Edits to an antibody Fv against an iron-sulfur cluster assembly accessory protein

The binder covered a surface of β-strands, flanked by a helix and glycine-rich loops, on an iron-sulfur cluster assembly accessory protein from Nitrospirota. All structures and binding effects described here were predicted by computation, and none was measured in the laboratory.

Target sequence: MDATTTYPVVLTGNAIKEVKRIMSDNKIAGGGLRIGVTGGGCAGFTYTLNFDNEVRSDDQTYEVEGIKVIIDMKSALYLHGTTVDYTSGLTGGGFRFINPQAKGSCGCGSSFTA

Starting Fv: VH: EVQLQQSGPELVKPGASVKISCKASGYTFIYYDMHWVKQSHGKSLEWVGYTALLVVQAGYNQKFKSKATLTLDNSSRTAYMELRSLTSEDSAVYYCVRGLNYLISSGKFYWGQGTTLTVSS VL: DIKMTQSPSSMYASLGERVTITCKASQGISSELSWFQQKPGKSPKTLIYRASKLNDGVPSRFSGSGSGQDYSLTISSLEYEDMGIYYCLQYDSLPYTFGAGTKLELK

The predicted pose of the binder on its target:
Amino acid sequence: MDATTTYPVVLTGNAIKEVKRIMSDNKIAGGGLRIGVTGGGCAGFTYTLNFDNEVRSDDQTYEVEGIKVIIDMKSALYLHGTTVDYTSGLTGGGFRFINPQAKGSCGCGSSFTA
Amino acid sequence: EVQLQQSGPELVKPGASVKISCKASGYTFIYYDMHWVKQSHGKSLEWVGYTALLVVQAGYNQKFKSKATLTLDNSSRTAYMELRSLTSEDSAVYYCVRGLNYLISSGKFYWGQGTTLTVSS
Amino acid sequence: DIKMTQSPSSMYASLGERVTITCKASQGISSELSWFQQKPGKSPKTLIYRASKLNDGVPSRFSGSGSGQDYSLTISSLEYEDMGIYYCLQYDSLPYTFGAGTKLELK
Repeated sequence: MDATTTYPVVLTGNAIKEVKRIMSDNKIAGGGLRIGVTGGGCAGFTYTLNFDNEVRSDDQTYEVEGIKVIIDMKSALYLHGTTVDYTSGLTGGGFRFINPQAKGSCGCGSSFTA
Repeated sequence: EVQLQQSGPELVKPGASVKISCKASGYTFIYYDMHWVKQSHGKSLEWVGYTALLVVQAGYNQKFKSKATLTLDNSSRTAYMELRSLTSEDSAVYYCVRGLNYLISSGKFYWGQGTTLTVSS
Repeated sequence: DIKMTQSPSSMYASLGERVTITCKASQGISSELSWFQQKPGKSPKTLIYRASKLNDGVPSRFSGSGSGQDYSLTISSLEYEDMGIYYCLQYDSLPYTFGAGTKLELK
């Protein structure tokens, strides 16, 4: 029976490409990408994204095209179904979180209420 | 060497708006968030909010949400804070602060020199 | 909002004396705490980050300790240049919040 990796967070092709570029440009070996949320934004939660290889006992981990993704258990709950995209262009480059659970935005586009 | 060079002091009338700038150099601008802090009467410190480029997001202290607008311009490596509908209670020194590095775990905050805002009739 | 209670509000100390300043958070902040120093008319300078890590260029007489809700800044042997106001800052959650400051004056 093959183990099916369930991805609480989906990285788009553009996001994967940009993560790899940043890791290469900054010589980050191993491809550890921590994705999470923190409380206290104007709509309750704020997205986080860090390059880190340290895995803790309550982390979920999975691999996407050579990138090790690390999400703590609490963050996984709030991020379930989220797509992380990267866009460059008219407004400048950056990672964006598209979260179908988000019930309200405070106008910044990155905070949400679950 | 990290440098945060803020725009000069402002003397403005009540009801006006002001835009304070913070030009950064000596580090990779997009990998750090930028914060703004109000210091009243030389002591009391309040966090106004932050902006970030690597993850496109911003957050505001609820006290300042109707007062301040924070922006970043990557091409000029400059952060801006616009304060609107000014009153005498907005008179303070405002600092830009280079915050968290998104590439590594870091909390090595670096403070700009400050911009004095005086709101007076 | 996390309230930071800093003590003492002011103190006098002699050269060479060991000085300790404390901050208590209203909830656990997971060591996401910074100490900074501000001299009159100057911008703040970060001394400590992550509760215990010394910032670049900061003399080794400065140290930080603590966890959970309770944190301390220690100057092991006070020097003339250490005069000023010391603040703690929690950055565990938004909004970031500050202690009220400790004014350190030389006897």

Binder residues are marked VH or VL and numbered sequentially along each chain; unmarked residues belong to the target. Each variant was made from and compared with the best design so far, called the reference.

VH Val55Ile with VH Ala58Ser was predicted to stabilize the complex and became the reference. In CDR-H2, VH Ile55 kept the valine's packing on Leu49 and Phe97 and added Thr48, while VH Ser58 made no steady contact. VH Leu103 also gained a backbone hydrogen bond with Phe51. The extra carbon of isoleucine plausibly filled the hydrophobic site better, although neither edit was tested alone.

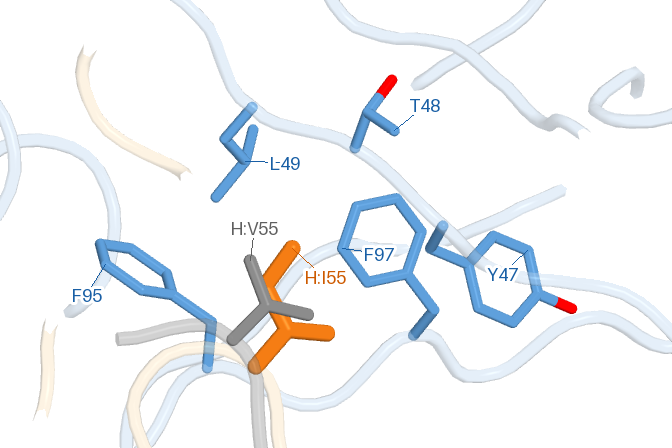
VH Val55Ile near Thr48, Leu49 and Phe97, with the old side chain in gray, the new one in orange and target residues in blue. These views use one predicted model apiece and draw its polar contacts as dashes; the text goes by what most predictions agree on, which may be fewer bonds.

VH Gln57Glu was predicted to destabilize the complex severely. The glutamine had packed on Tyr47 and hydrogen-bonded to its backbone, whereas the variant had no reliable binding pose. Glutamate has a similar shape but is charged and cannot donate a hydrogen bond, which suggested that the neutral amide mattered.

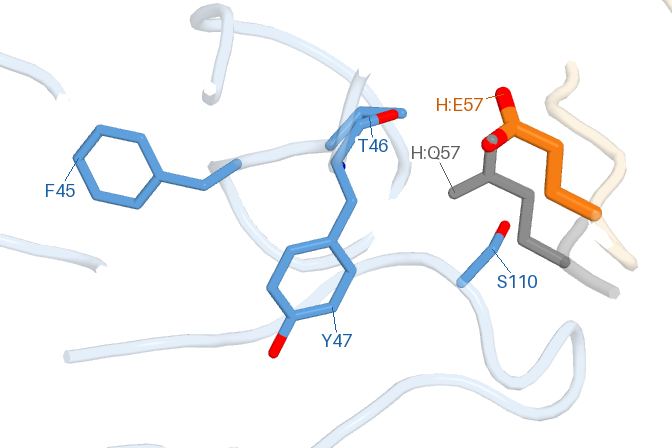
VH Gln57Glu near Phe45, Thr46, Tyr47 and Ser110.

VH Tyr31Leu with VL Ser93Thr was predicted to destabilize the complex. In CDR-H1, the tyrosine's hydrogen bond to Asn26 gave way to leucine packing on Ile28 and Phe51. VL Thr93, in CDR-L3, rested against Gly39, which serine had only grazed. The binder shifted and VH Val56 lost Arg96, so the new packing apparently did not repay the losses.

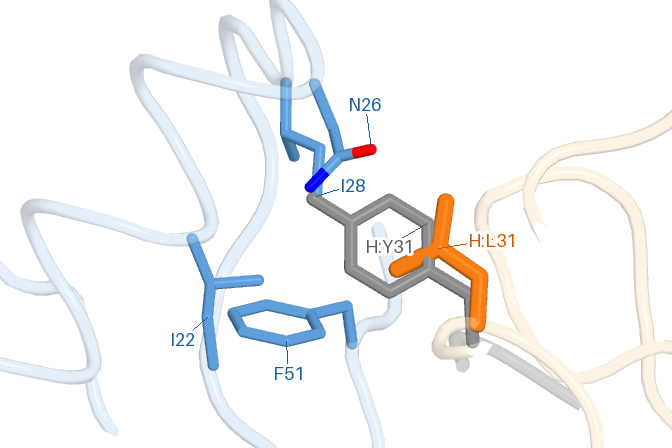
VH Tyr31Leu near Asn26, Ile28 and Phe51, with the old binder laid onto the new pose.

For VH Val56Gly, VH Tyr102His and VL Ser93Asp together, the prediction was strong destabilization. The histidine, in CDR-H3, formed hydrogen bonds with Leu49, Asn50 and Phe51, and the aspartate with Thr38 and Gly39. However, the pose moved, VH Leu103 lost its hold on Phe51, and VH Gly56 kept neither the valine's packing on Gly94 and Arg96 nor its backbone bond with Phe95. The new polar contacts seemed a poor exchange for these anchors.

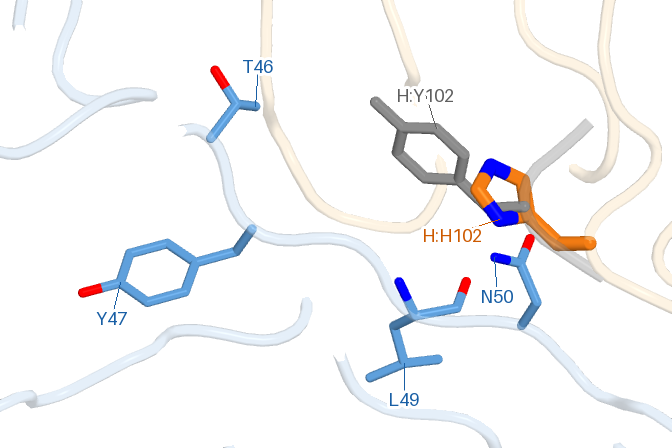
VH Tyr102His near Thr46, Tyr47, Leu49 and Asn50.

Combining VH Ile55Val, VH Asn101Thr and VL Asn55Phe was predicted to destabilize the complex greatly, and no dependable pose emerged. VH Asn101 had only brushed Asn50, and VL Asn55, in CDR-L2, had made no steady contact. Valine at VH 55 had been tolerated in the starting design, so that reversal alone was unlikely to explain the result.

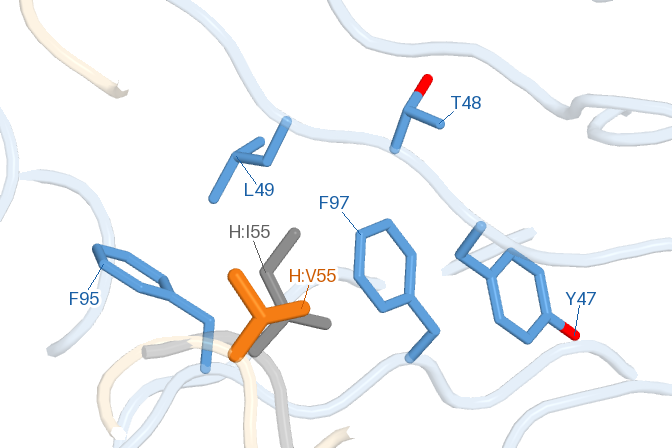
VH Ile55Val near Thr48, Leu49 and Phe97.

VH Tyr31His, VH Leu54Arg and VH Ser105Ala brought a large predicted destabilization, without a trustworthy pose. The original residues had, respectively, bonded to Asn26, packed and paired backbones with Phe95, and skimmed Asn50. A charged arginine in the hydrophobic site by Phe95 was a plausible cause, but its effect could not be separated from the others.

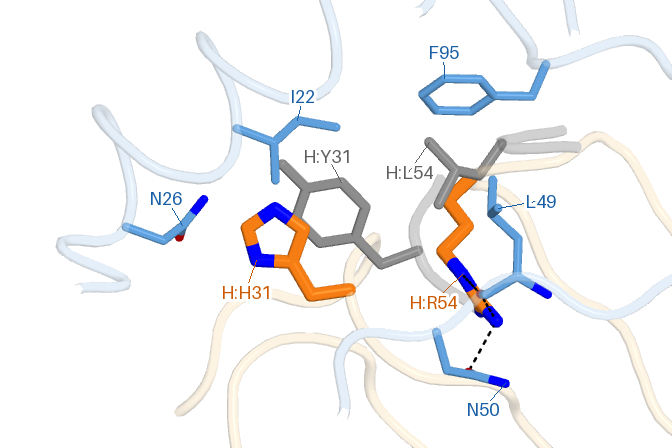
VH Leu54Arg and VH Tyr31His near Ile22, Asn26, Leu49 and Phe95.

VH Leu103Met was predicted to destabilize the complex sharply. This CDR-H3 leucine had packed on Asn26 and Phe51 and shared a backbone hydrogen bond with the latter. In the displaced pose, methionine made only a glancing contact with Arg34. Both side chains are hydrophobic, so the site probably depended on leucine's particular shape.

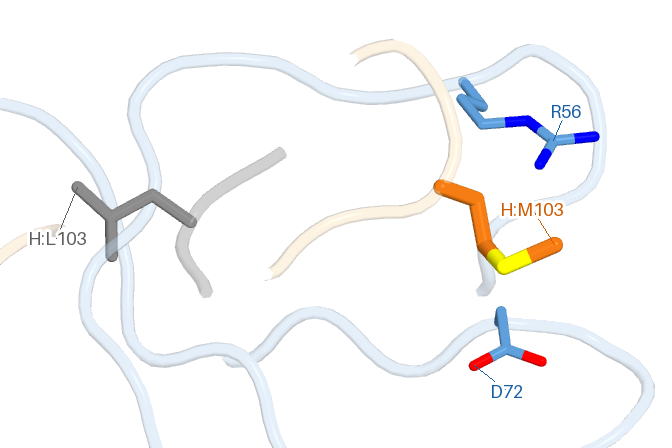
VH Leu103Met with Arg56 and Asp72, with the old binder laid onto the new pose.

With VH Tyr102Ser, the complex was predicted to be much less stable. Both residues touched Leu49 and Asn50 only lightly, so direct contacts did not explain the change. The binder moved and VH Tyr31 lost its bond to Asn26, hinting that the ring at VH 102 helped position the loops.

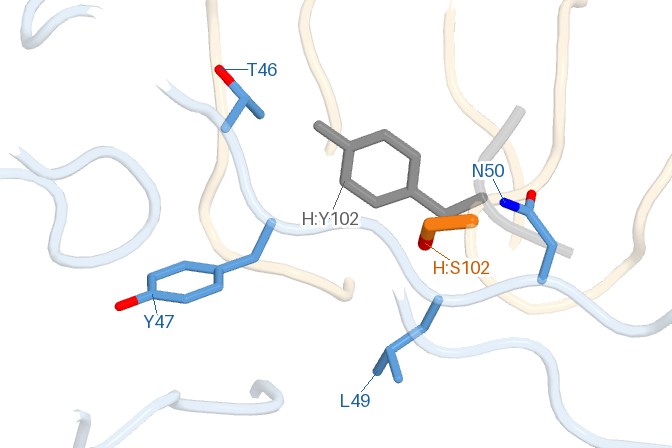
VH Tyr102Ser near Thr46, Tyr47, Leu49 and Asn50.

The pair VH Tyr31Ile and VH Leu53Phe was predicted to destabilize the complex heavily. Like leucine earlier, VH Ile31 traded the Asn26 bond for packing on Ile28 and Phe51, while VH Phe53 lost a faint contact with Gly93 and Gly94. As the pose shifted, VH Leu54 left Phe95 for Leu49 and Phe51, and VH Ile55 left Phe97. Either edit might have pulled CDR-H2 off its strand.

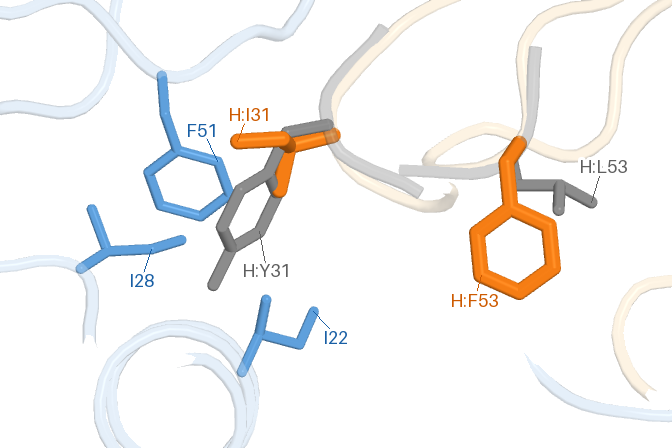
VH Tyr31Ile and VH Leu53Phe with Ile22, Ile28 and Phe51, with the old binder laid onto the new pose.

Marked destabilization was predicted for VH Ile55Tyr with VH Ser105Leu, and the binder could not be placed with confidence. Both edits added bulk. Tyrosine may have been too large for the space isoleucine had filled among Thr48, Leu49 and Phe97, or leucine may have crowded Asn50.

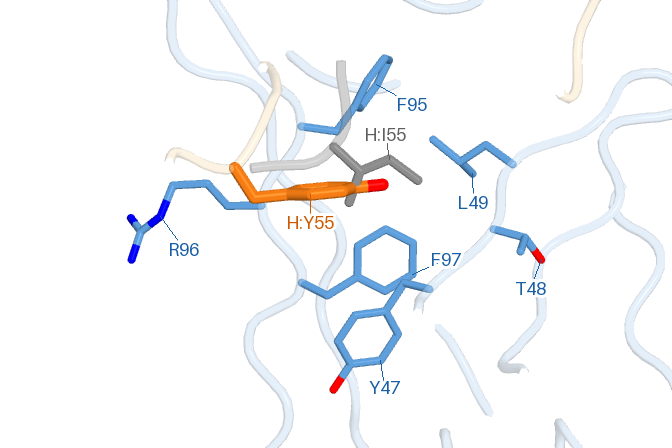
VH Ile55Tyr near Thr48, Leu49 and Phe97, with the variant laid onto the earlier design's pose.

VH Leu54Phe, VL Asp92Leu and VL Ser93Glu were together predicted to stabilize the complex, and this variant became the reference. VH Phe54 retained the packing and backbone bond with Phe95 and also reached Ile22 and Leu49, suggesting that the ring filled spare hydrophobic space. VL Leu92 only grazed Thr38 and Gly39, while VL Glu93 packed on Gly39. Elsewhere, VH Ser105 settled against Asn50, and VL Arg50 was no longer close to the like-charged Arg56. No single edit could be credited.

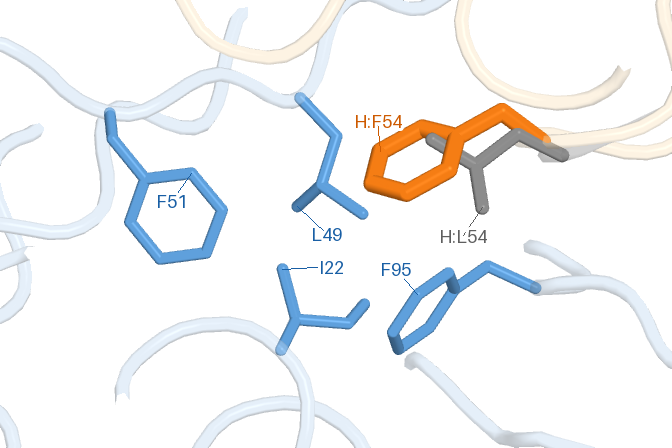
VH Leu54Phe near Ile22, Leu49, Phe51 and Phe95.

VH Ser58Leu with VH Leu103Phe left the complex far less stable in the prediction. VH Leu58 found Phe112, where serine had made no steady contact. VH Phe103 added Ile22 to the packing on Asn26 and Phe51, but the backbone bond with Phe51 disappeared. The larger ring may have held the two backbones apart.

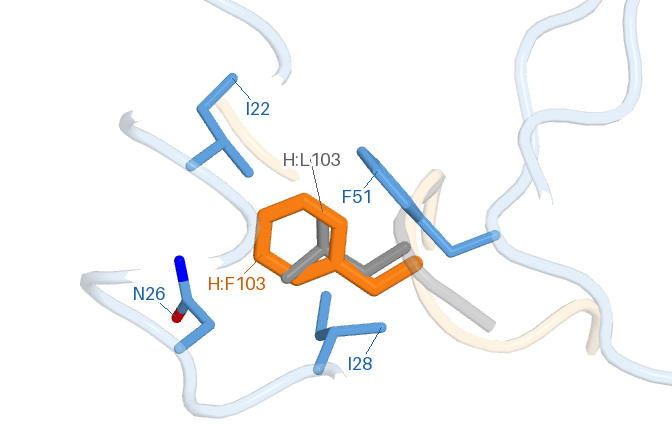
VH Leu103Phe near Ile22, Asn26, Ile28 and Phe51.

VH Phe54Tyr, VH Ile55Thr and VH Leu103Ile were predicted to destabilize the complex substantially. VH Tyr54 lost Leu49, and VH Thr55 merely brushed Leu49 and Phe95, where isoleucine had packed on Tyr47, Thr48, Leu49 and Phe97. The pose shifted, and the backbone bonds from VH 103 to Phe51 and from VH Val56 to Phe95 were lost. The two added hydroxyls probably suited this nonpolar patch poorly.

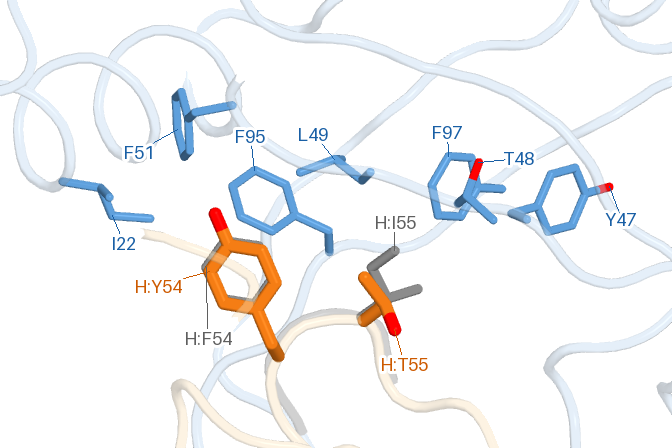
VH Phe54Tyr and VH Ile55Thr near Ile22, Leu49, Phe95 and Phe97.

VH Ser105Gly was predicted to stabilize the complex and was carried forward as the reference. Serine had packed on Asn50, which glycine scarcely reached, so the contacts did not account for the gain. Removing the side chain may have relieved crowding or allowed CDR-H3 a more comfortable backbone shape.

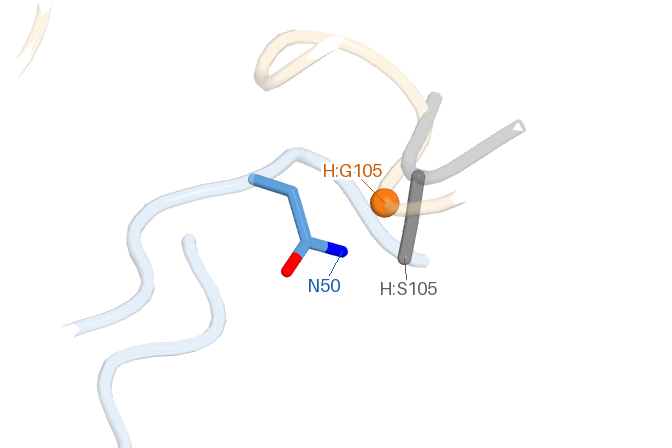
VH Ser105Gly beside Asn50.

When VH Leu53Phe and VH Tyr102Ser were combined, the predicted result was severe destabilization. VH Phe53 again lost the leucine's light contacts, and VH Ser102 only skimmed Arg34, Asn50 and Asp52. The binder shifted, parting VH Tyr31 from Asn26, VH Ile55 from Thr48 and VH Val56 from Gly94. This resembled the earlier effect of VH Tyr102Ser alone.

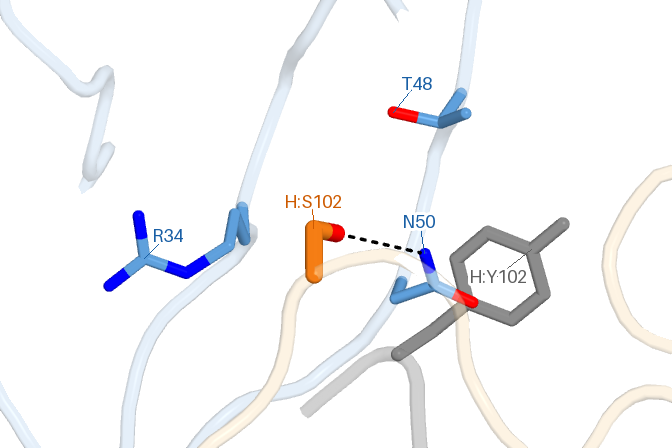
VH Tyr102Ser near Arg34, Thr48 and Asn50, with the old binder laid onto the new pose.

VH Val56His with VH Tyr102Leu was predicted to destabilize the complex strongly. The histidine still packed on Arg96 but lost Gly94 and the backbone bond with Phe95, perhaps because it lacked valine's strand-favoring β-branch. VH Leu102 touched the target only lightly, as tyrosine had. VH Tyr31 again lost Asn26, and VH Ile55 lost Tyr47 and Thr48.

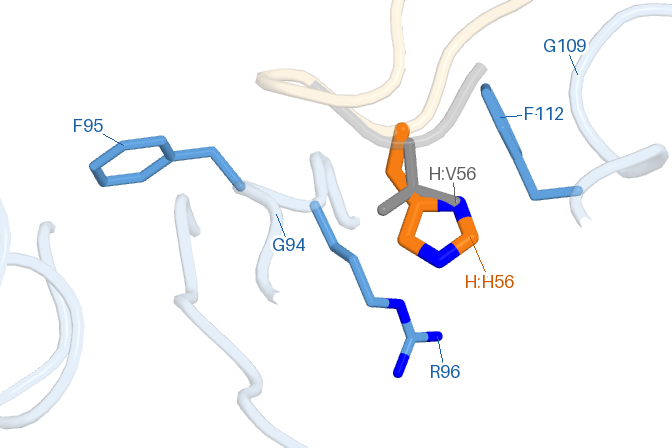
VH Val56His near Gly94, Phe95, Arg96 and Phe112.

The best design overall carried VH Leu54Phe, VH Val55Ile, VH Ala58Ser, VH Ser105Gly, VL Asp92Leu and VL Ser93Glu. It was predicted to form a far more stable complex than the starting Fv, with a confidently modelled interface.

Final Fv: VH: EVQLQQSGPELVKPGASVKISCKASGYTFIYYDMHWVKQSHGKSLEWVGYTALFIVQSGYNQKFKSKATLTLDNSSRTAYMELRSLTSEDSAVYYCVRGLNYLIGSGKFYWGQGTTLTVSS VL: DIKMTQSPSSMYASLGERVTITCKASQGISSELSWFQQKPGKSPKTLIYRASKLNDGVPSRFSGSGSGQDYSLTISSLEYEDMGIYYCLQYLELPYTFGAGTKLELK

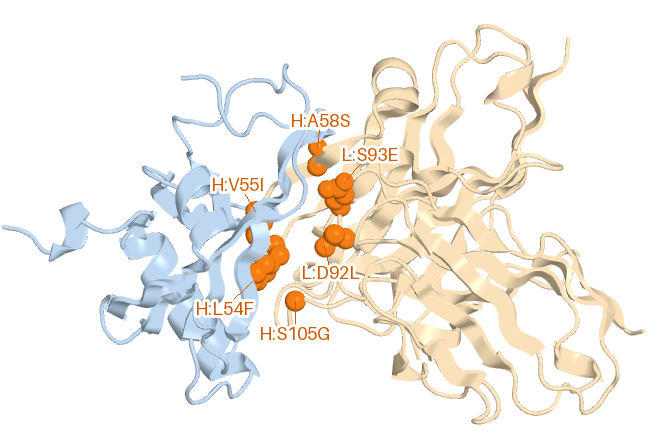
The whole final complex, with the target in pale blue, the binder in pale orange and the side chains that differ from the start as orange spheres.

The predictions favored a binder that paired its backbone with the target's strands and filled the adjoining hydrophobic surface. CDR-H2 carried most of the interface: phenylalanine at VH 54 against Ile22, Leu49 and Phe95, isoleucine at VH 55 against Tyr47, Thr48, Leu49 and Phe97, and valine at VH 56 against Gly94 and Arg96, with VH 54 and VH 56 both bonded to the Phe95 backbone. The preferred supports were a neutral glutamine at VH 57 for the Tyr47 backbone, tyrosine at VH 31 for Asn26, and leucine at VH 103 for Phe51. Tyrosine at VH 102 and glycine at VH 105 were favored despite little direct contact, while VL Glu93 lay against Gly39.

The clearest edits to avoid, each tested alone, were glutamate at VH 57, serine at VH 102 and methionine at VH 103. Combined edits also argued against polar or charged side chains at VH 54 and VH 55, phenylalanine at VH 53, and replacing VH Tyr31 or VH Val56. New contacts did not improve predicted stability in any variant that gave up the Asn26 hydrogen bond or the backbone pairing with Phe95 or Phe51.